A protein surface that mixes hydrophobic and charged side chains sets a binder two tasks at once: it must cover the nonpolar groups, yet avoid burying a charge without a partner. The largely helical site on a RelE/StbE family addiction module toxin from Bifidobacteriaceae posed this problem, with phenylalanine, valine and isoleucine lying among both acidic and basic residues. A nanobody directed at the site was varied step by step, and each mutant was compared with the best design so far, called the incumbent. All structures and effects on binding described here came from computation rather than experiment.

Target sequence: MYEIDSHSREFDKDFKRLARYDRALARELVELIADELMPNGRVPDSYRPHVLDNPGGLYNGCMEFHLADDVLVLYYPPTPRDVIHLRVIRTHEELSTGRYSREWPTSQSE

Starting nanobody: EVQLVESGGGLVQPGGSLRLSCAASGFTFRKYDMAWYRQAPGKGRELVAGILPLGTADYADSVKGRFTISRDNAKNTLYLQMNSLRPEDTAVYYCAAAFSLLATRESDYDYWGQGTLVTVSS

The predicted pose of the binder on its target:
Amino acid sequence: MYEIDSHSREFDKDFKRLARYDRALARELVELIADELMPNGRVPDSYRPHVLDNPGGLYNGCMEFHLADDVLVLYYPPTPRDVIHLRVIRTHEELSTGRYSREWPTSQSE
Amino acid sequence: EVQLVESGGGLVQPGGSLRLSCAASGFTFRKYDMAWYRQAPGKGRELVAGILPLGTADYADSVKGRFTISRDNAKNTLYLQMNSLRPEDTAVYYCAAAFSLLATRESDYDYWGQGTLVTVSS
């Protein structure tokens, strides 16, 4: 069973804001980590997991998966050490712009 | 059958330290919000600290910087490290578990332990 390291202040804030916005989706993430990530070191293909390949980028080498269409979870996959480091839970816009808000951004309606 | 069994309480002098443990069984520990509550004589039960399934912790203002909540999901055990203890920390300390994320009220907690007494004398 893989060890999960979620001590990042960024991840803590992201999870809290997600849970305030969509408790059911936050519950799904907890279930996914407990039932798939911890036992198997990966998430099911339906979450569209992939490794970010962006040399020099902040999240280069992270695994990214879609908890929902615009809810992206990033973690460092275990290299032979069996520890998974949870990084962030963000939207596409937040990842591309670097912007962040204390409450979960609602879909942009303009 | 769900069980939460607290241990580690006792008598300690002001400024001392104590570590409480709560052994959990009968439910999937790693999926639950966990918390420590306390009840001083003649008072209501109050939240001391809470910890989410993934390890995010929150504290009552009165214990911030002195107490640390932690969990070991592999051992199904919740901990409370209490430092710089004060006479007002004297209470029965209860372990509690909630399936609801971000449990904020005593009524949100599904399971409770029997408590362990902490006495800070002086």

Residues are numbered sequentially along each chain, not by an antibody convention.

The first mutant changed T to K at position 56, in CDR2. The threonine had hydrogen-bonded to target D12 and rested against D12 and K16. The mutation was predicted to be severely damaging, and no reliable binding pose emerged. Lysine might have paired with D12, but its length and its repulsion from K16 probably mattered more.

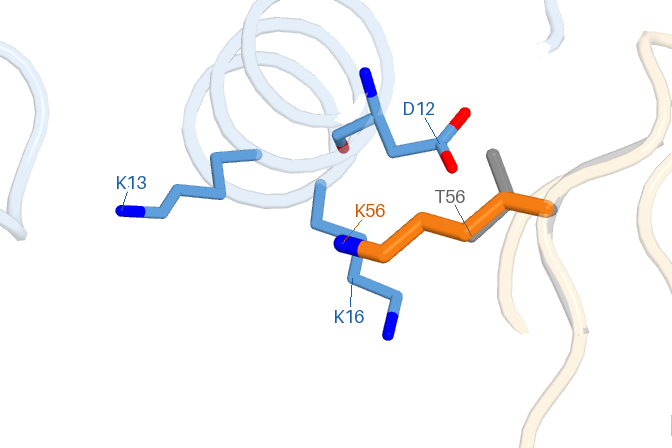
T to K at position 56, laid onto the earlier pose near target D12, K13 and K16, with the old side chain gray, the new one orange and target residues blue. In every panel, a dashed line is a polar contact in that particular model; the discussion ignores those that don't recur across predictions.

The next mutant combined L to F at position 54 in CDR2 with F to Y at position 99 in CDR3. L54 had packed against target F11, F15, V30 and I33, with a backbone hydrogen bond to S6, while F99 had lain against target R27 and bonded to it through the backbone. The modelled interaction got stronger, and this mutant became the incumbent. Y99 kept its hold on R27 and added a hydrogen bond to target E31. F54 retained only S6 and I33 in this model, and binder T56 left target K16. The new hydroxyl was a plausible source of the gain, but neither mutation was tried alone.

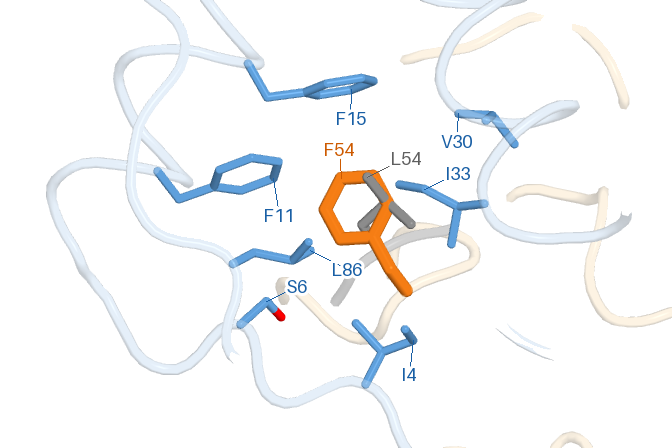
L to F at position 54, among target S6, F11, F15, V30 and I33.

G to Y at position 55 replaced a CDR2 glycine that had only grazed target S6. This was predicted to be damaging. The tyrosine merely brushed target I4 and S6, although binder F54 gained contact with V30. The loop may have needed the backbone freedom of glycine, and the ring offered little in exchange.

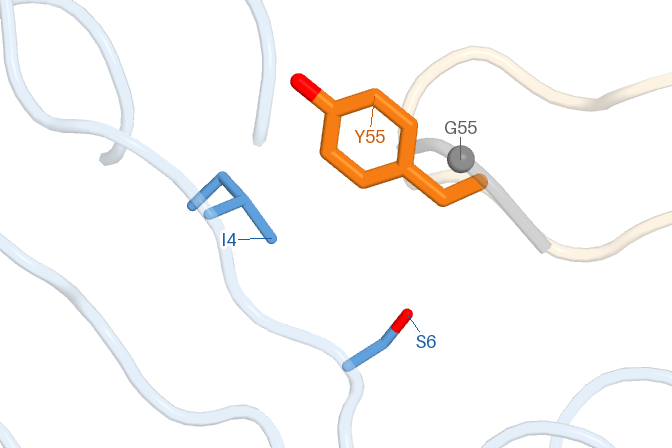
G to Y at position 55, beside target I4 and S6.

In CDR3, L to E at position 102 altered a residue that had rested on target A19. The modelled interaction weakened. The glutamate came near target R23 and R27 without forming a salt bridge, so a hydrophobic contact had apparently been traded for an unpaired charge.

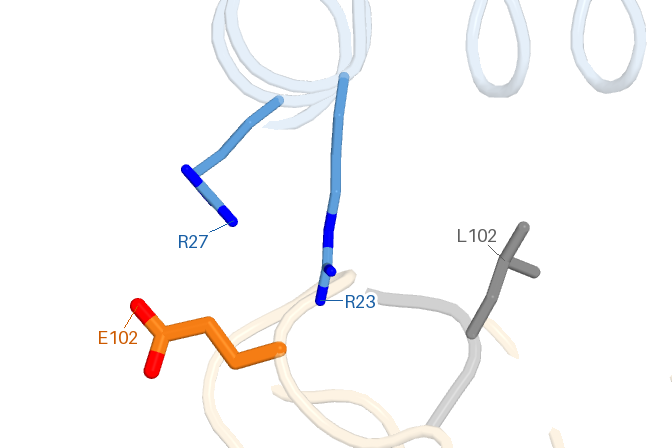
L to E at position 102 near target R23 and R27, with the old binder laid onto the new pose.

The neighbouring leucine was then mutated, L to W at position 101. It had packed against target A26, R27 and V30 and made a backbone hydrogen bond to R23. Tryptophan was predicted to be damaging. It kept the R23 bond and R27 packing but lost A26 and V30, while binder K31 lost its contacts with target R27 and A34. The indole was probably too bulky to sit where leucine had.

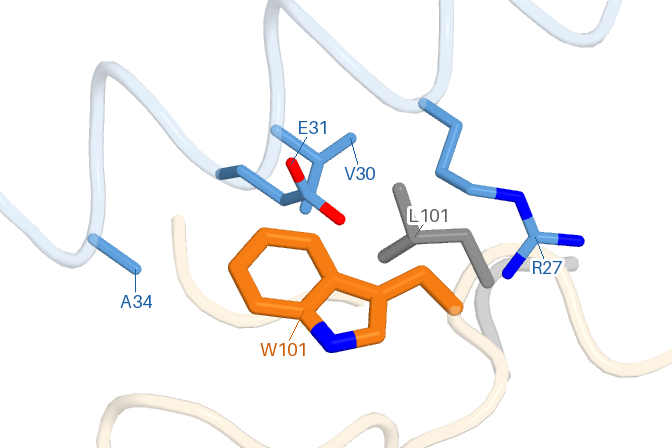
L to W at position 101 near target R27, V30, E31 and A34, with the old binder laid onto the new pose.

Y to L at position 99 removed the ring that lay against target R27 and the hydroxyl that bonded to E31. The modelled interaction got weaker. Leucine found no lasting contact with the target, and the salt bridge from binder K31 to target E31 also disappeared. A flat ring with a polar tip seemed better suited to this arginine and glutamate than a short, branched hydrocarbon.

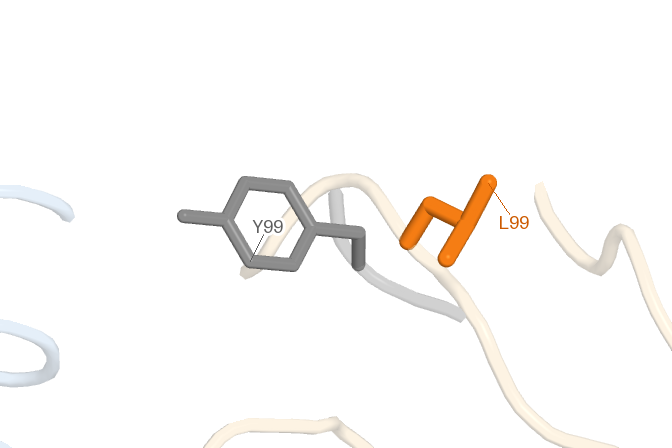
Y to L at position 99, with the old binder laid onto the new pose and no target residue near enough to draw.

Another mutant paired R to S at position 30 in CDR1 with L to A at position 101. R30 had touched target M1, A34 and M38 and bonded to the A34 backbone, while L101 had covered A26, R27 and V30. Together the mutations were predicted to be damaging. The pose shifted, leaving S30 on M1 alone and A101 on R27 and V30, and binder K31 lost its salt bridge to target E31. Shortening both side chains may have let the nanobody slide, but their separate effects were unknown.

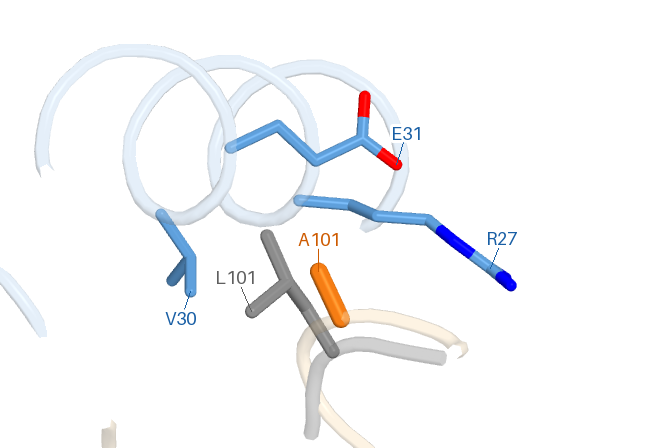
L to A at position 101 near target R27, V30 and E31, with the old binder laid onto the new pose.

K to W at position 31 in CDR1 came together with T to Q at position 56. K31 had formed salt bridges with target E31 and D35, touched A34 and bonded through its backbone to R27; T56 had rested on target D12. The modelled interaction became far weaker, and the nanobody could not be placed with confidence. Lost charge pairing, added bulk at either position, or both could have been responsible.

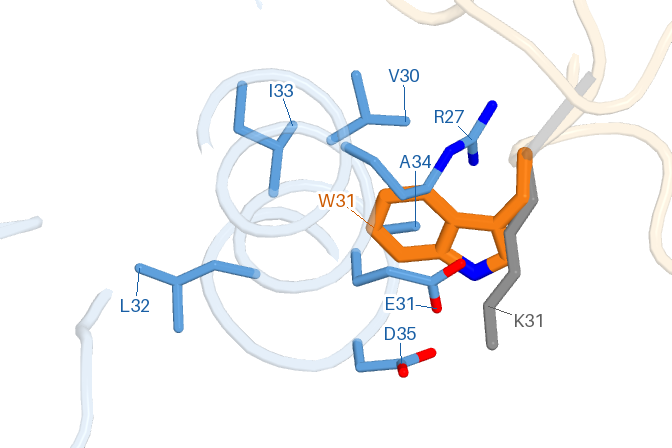
K to W at position 31, laid onto the earlier pose near target R27, E31, A34 and D35.

R to I at position 30 replaced the arginine that lay across target M1, A34 and M38. The mutation was predicted to be advantageous and was carried forward. Isoleucine packed against M38 alone, and binder F54 gained target V30, while T56 lost its packing on D12 and L101 its bond to R23. A compact nonpolar side chain may have suited the methionine at less cost in desolvation, although the contacts alone did not explain the gain.

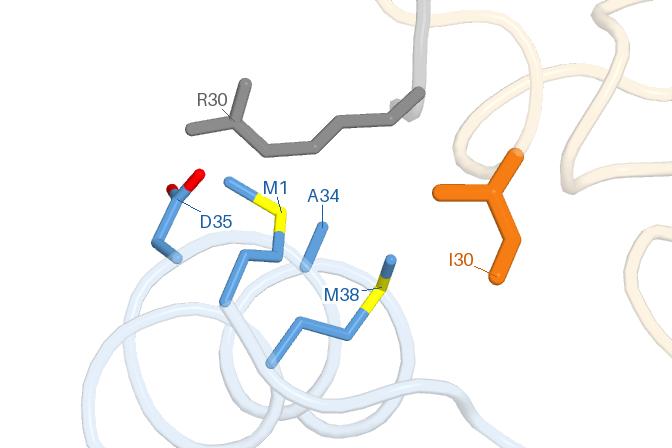
R to I at position 30, beside target M1, A34, D35 and M38.

In this new incumbent, L102 touched target A19, R20 and R23. Changing L to W at position 102 made the modelled interaction weaker. Tryptophan kept A19 and R20 but exchanged R23 for K16, which binder L52 ceased to touch. The larger ring appeared to displace existing packing rather than add to it.

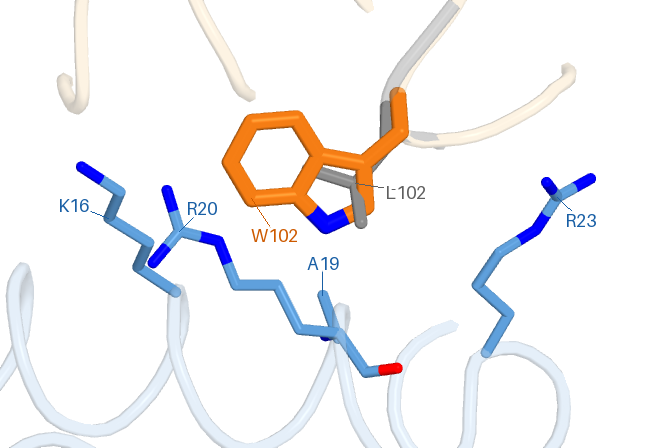
L to W at position 102, near target K16, A19, R20 and R23.

L to E at position 101 put an acid where leucine had by now come to rest against target F15, R23, A26 and R27. It was predicted to be highly damaging. The glutamate did form a salt bridge with R27 and kept most of the packing, but binder Y99 lost its backbone bond to R27, and K31 its bridge to target E31. Burying a carboxylate beside F15 and A26 probably cost more than the ion pair returned.

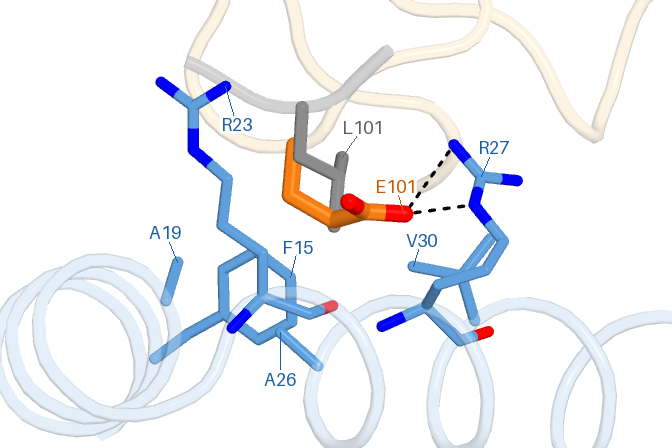
L to E at position 101, among target F15, R23, A26 and R27.

K to L at position 31 changed only the lysine that paired with target E31 and D35 and lay along V30, E31 and A34. The modelled interaction got much weaker. Leucine preserved that packing but could make no salt bridge, which suggested that the positive charge supplied much of the lysine's value.

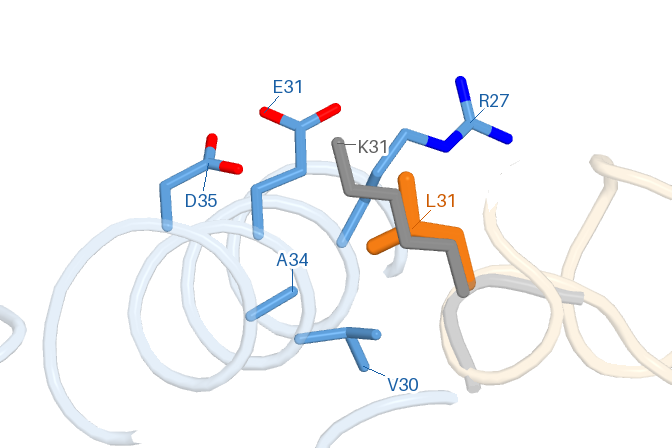
K to L at position 31, beside target V30, E31, A34 and D35.

F to E at position 54 was combined with S to G at position 100 in CDR3. In the incumbent, F54 sat among target S6, F11, F15, V30, I33 and L86, whereas S100 scarcely reached R23 and R27. The pair was predicted to be severely damaging and gave no dependable pose. A charge in the hydrophobic cluster was the likelier cause, although glycine might also have loosened CDR3.

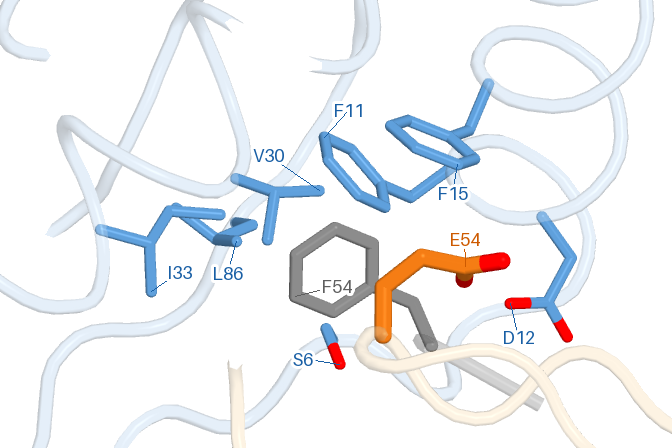
F to E at position 54, among target F11, F15, V30, I33 and L86.

T to S at position 56 removed a methyl group from a residue that was then bonded to the backbone of target D12 and packed against K16. The modelled interaction grew stronger, making this mutant the incumbent. Serine packed against both D12 and K16 without that hydrogen bond, and binder P53 gained contact with target F15. The smaller side chain may have let CDR2 settle more closely, consistent with the poor showing of the mutants that had longer residues here.

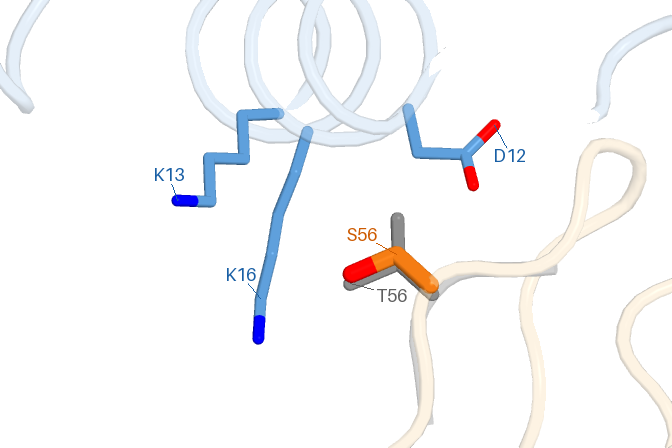
T to S at position 56, beside target D12, K13 and K16.

Y to E at position 99 and L to D at position 101 were introduced together. Y99 had engaged target R27 and E31, and L101 had covered F15, R23, A26 and R27. The predicted damage was large. D101 formed a salt bridge with R27 and a backbone bond to R23 but gave up the leucine's packing. E99 lay close to the like charge of target E31, which lost its bridge to binder K31. Repulsion and lost hydrophobic contact probably both contributed.

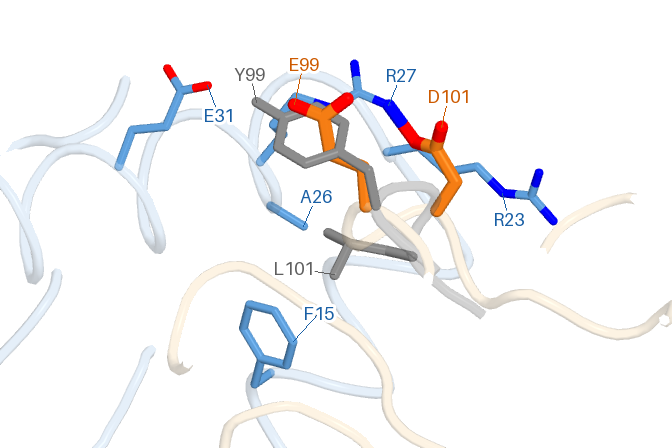
Y to E at position 99 and L to D at position 101, near target F15, R23, A26, R27 and E31.

K to S at position 31 shortened the residue that bridged to target E31 and D35. The modelled interaction got weaker. Serine kept the backbone bond to target R27 and contact with V30, but lost the salt bridges and the packing on E31 and A34. Its penalty was smaller than leucine's had been, perhaps because a small polar group left the acids better exposed to water.

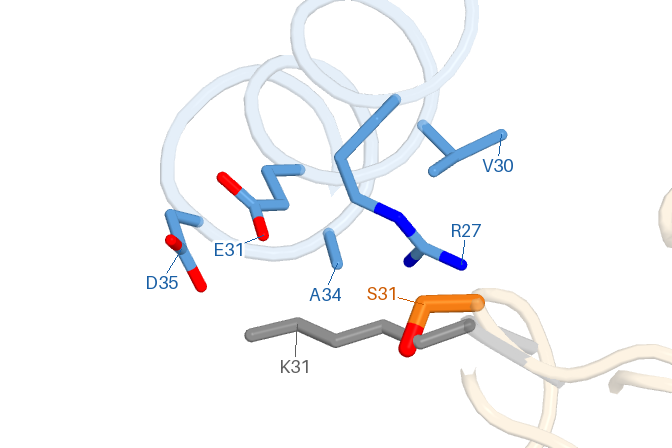
K to S at position 31, near target R27, V30, E31, A34 and D35.

S to Y at position 100 enlarged a residue that had only skimmed target R23 and R27. The mutation was predicted to be tolerated, with essentially no change, and the incumbent stayed. Tyrosine packed against R23 and hydrogen-bonded to it. These contacts brought no evident benefit, possibly because restraining a flexible arginine offset them.

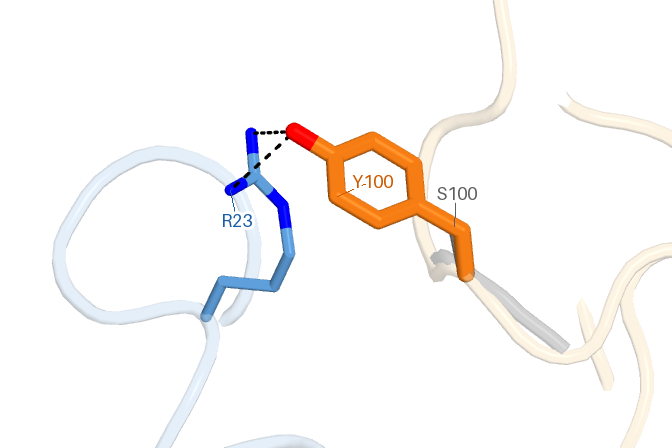
S to Y at position 100, beside target R23.

The best design overall therefore carried R to I at position 30, L to F at position 54, T to S at position 56 and F to Y at position 99. Its modelled interaction was far stronger than that of the starting nanobody, and its interface was predicted with confidence.

Final nanobody: EVQLVESGGGLVQPGGSLRLSCAASGFTFIKYDMAWYRQAPGKGRELVAGILPFGSADYADSVKGRFTISRDNAKNTLYLQMNSLRPEDTAVYYCAAAYSLLATRESDYDYWGQGTLVTVSS

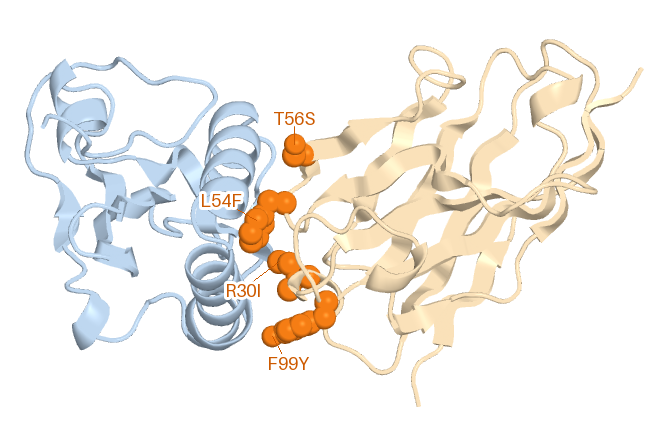
The whole final complex, with the target pale blue, the binder pale orange and the side chains that differ from the start shown as orange spheres.

The predictions favored a binder with a hydrophobic centre and matched charges around it. At the centre, binder F54 filled the cluster formed by target F11, F15, V30, I33 and L86, with L52 and P53 also covering F15. Leucines at positions 101 and 102 suited the helical surface from target A19 to R27, and isoleucine at position 30 suited M38. Around them, the models favored lysine at position 31 for target E31 and D35, tyrosine at position 99 for R27 and E31, and a small serine at position 56. Binder D58 paired with target K16 but was never varied, and position 100 accepted either serine or tyrosine.

The predictions disfavored removing the charge at position 31, placing long or bulky residues at positions 55 and 56, and enlarging either CDR3 leucine to tryptophan. Every mutant that put an acid at position 54, 99, 101 or 102 had a weaker modelled interaction, even when a new salt bridge formed. In these models, target R23 and R27 served better as surfaces to pack against than as charges to neutralize.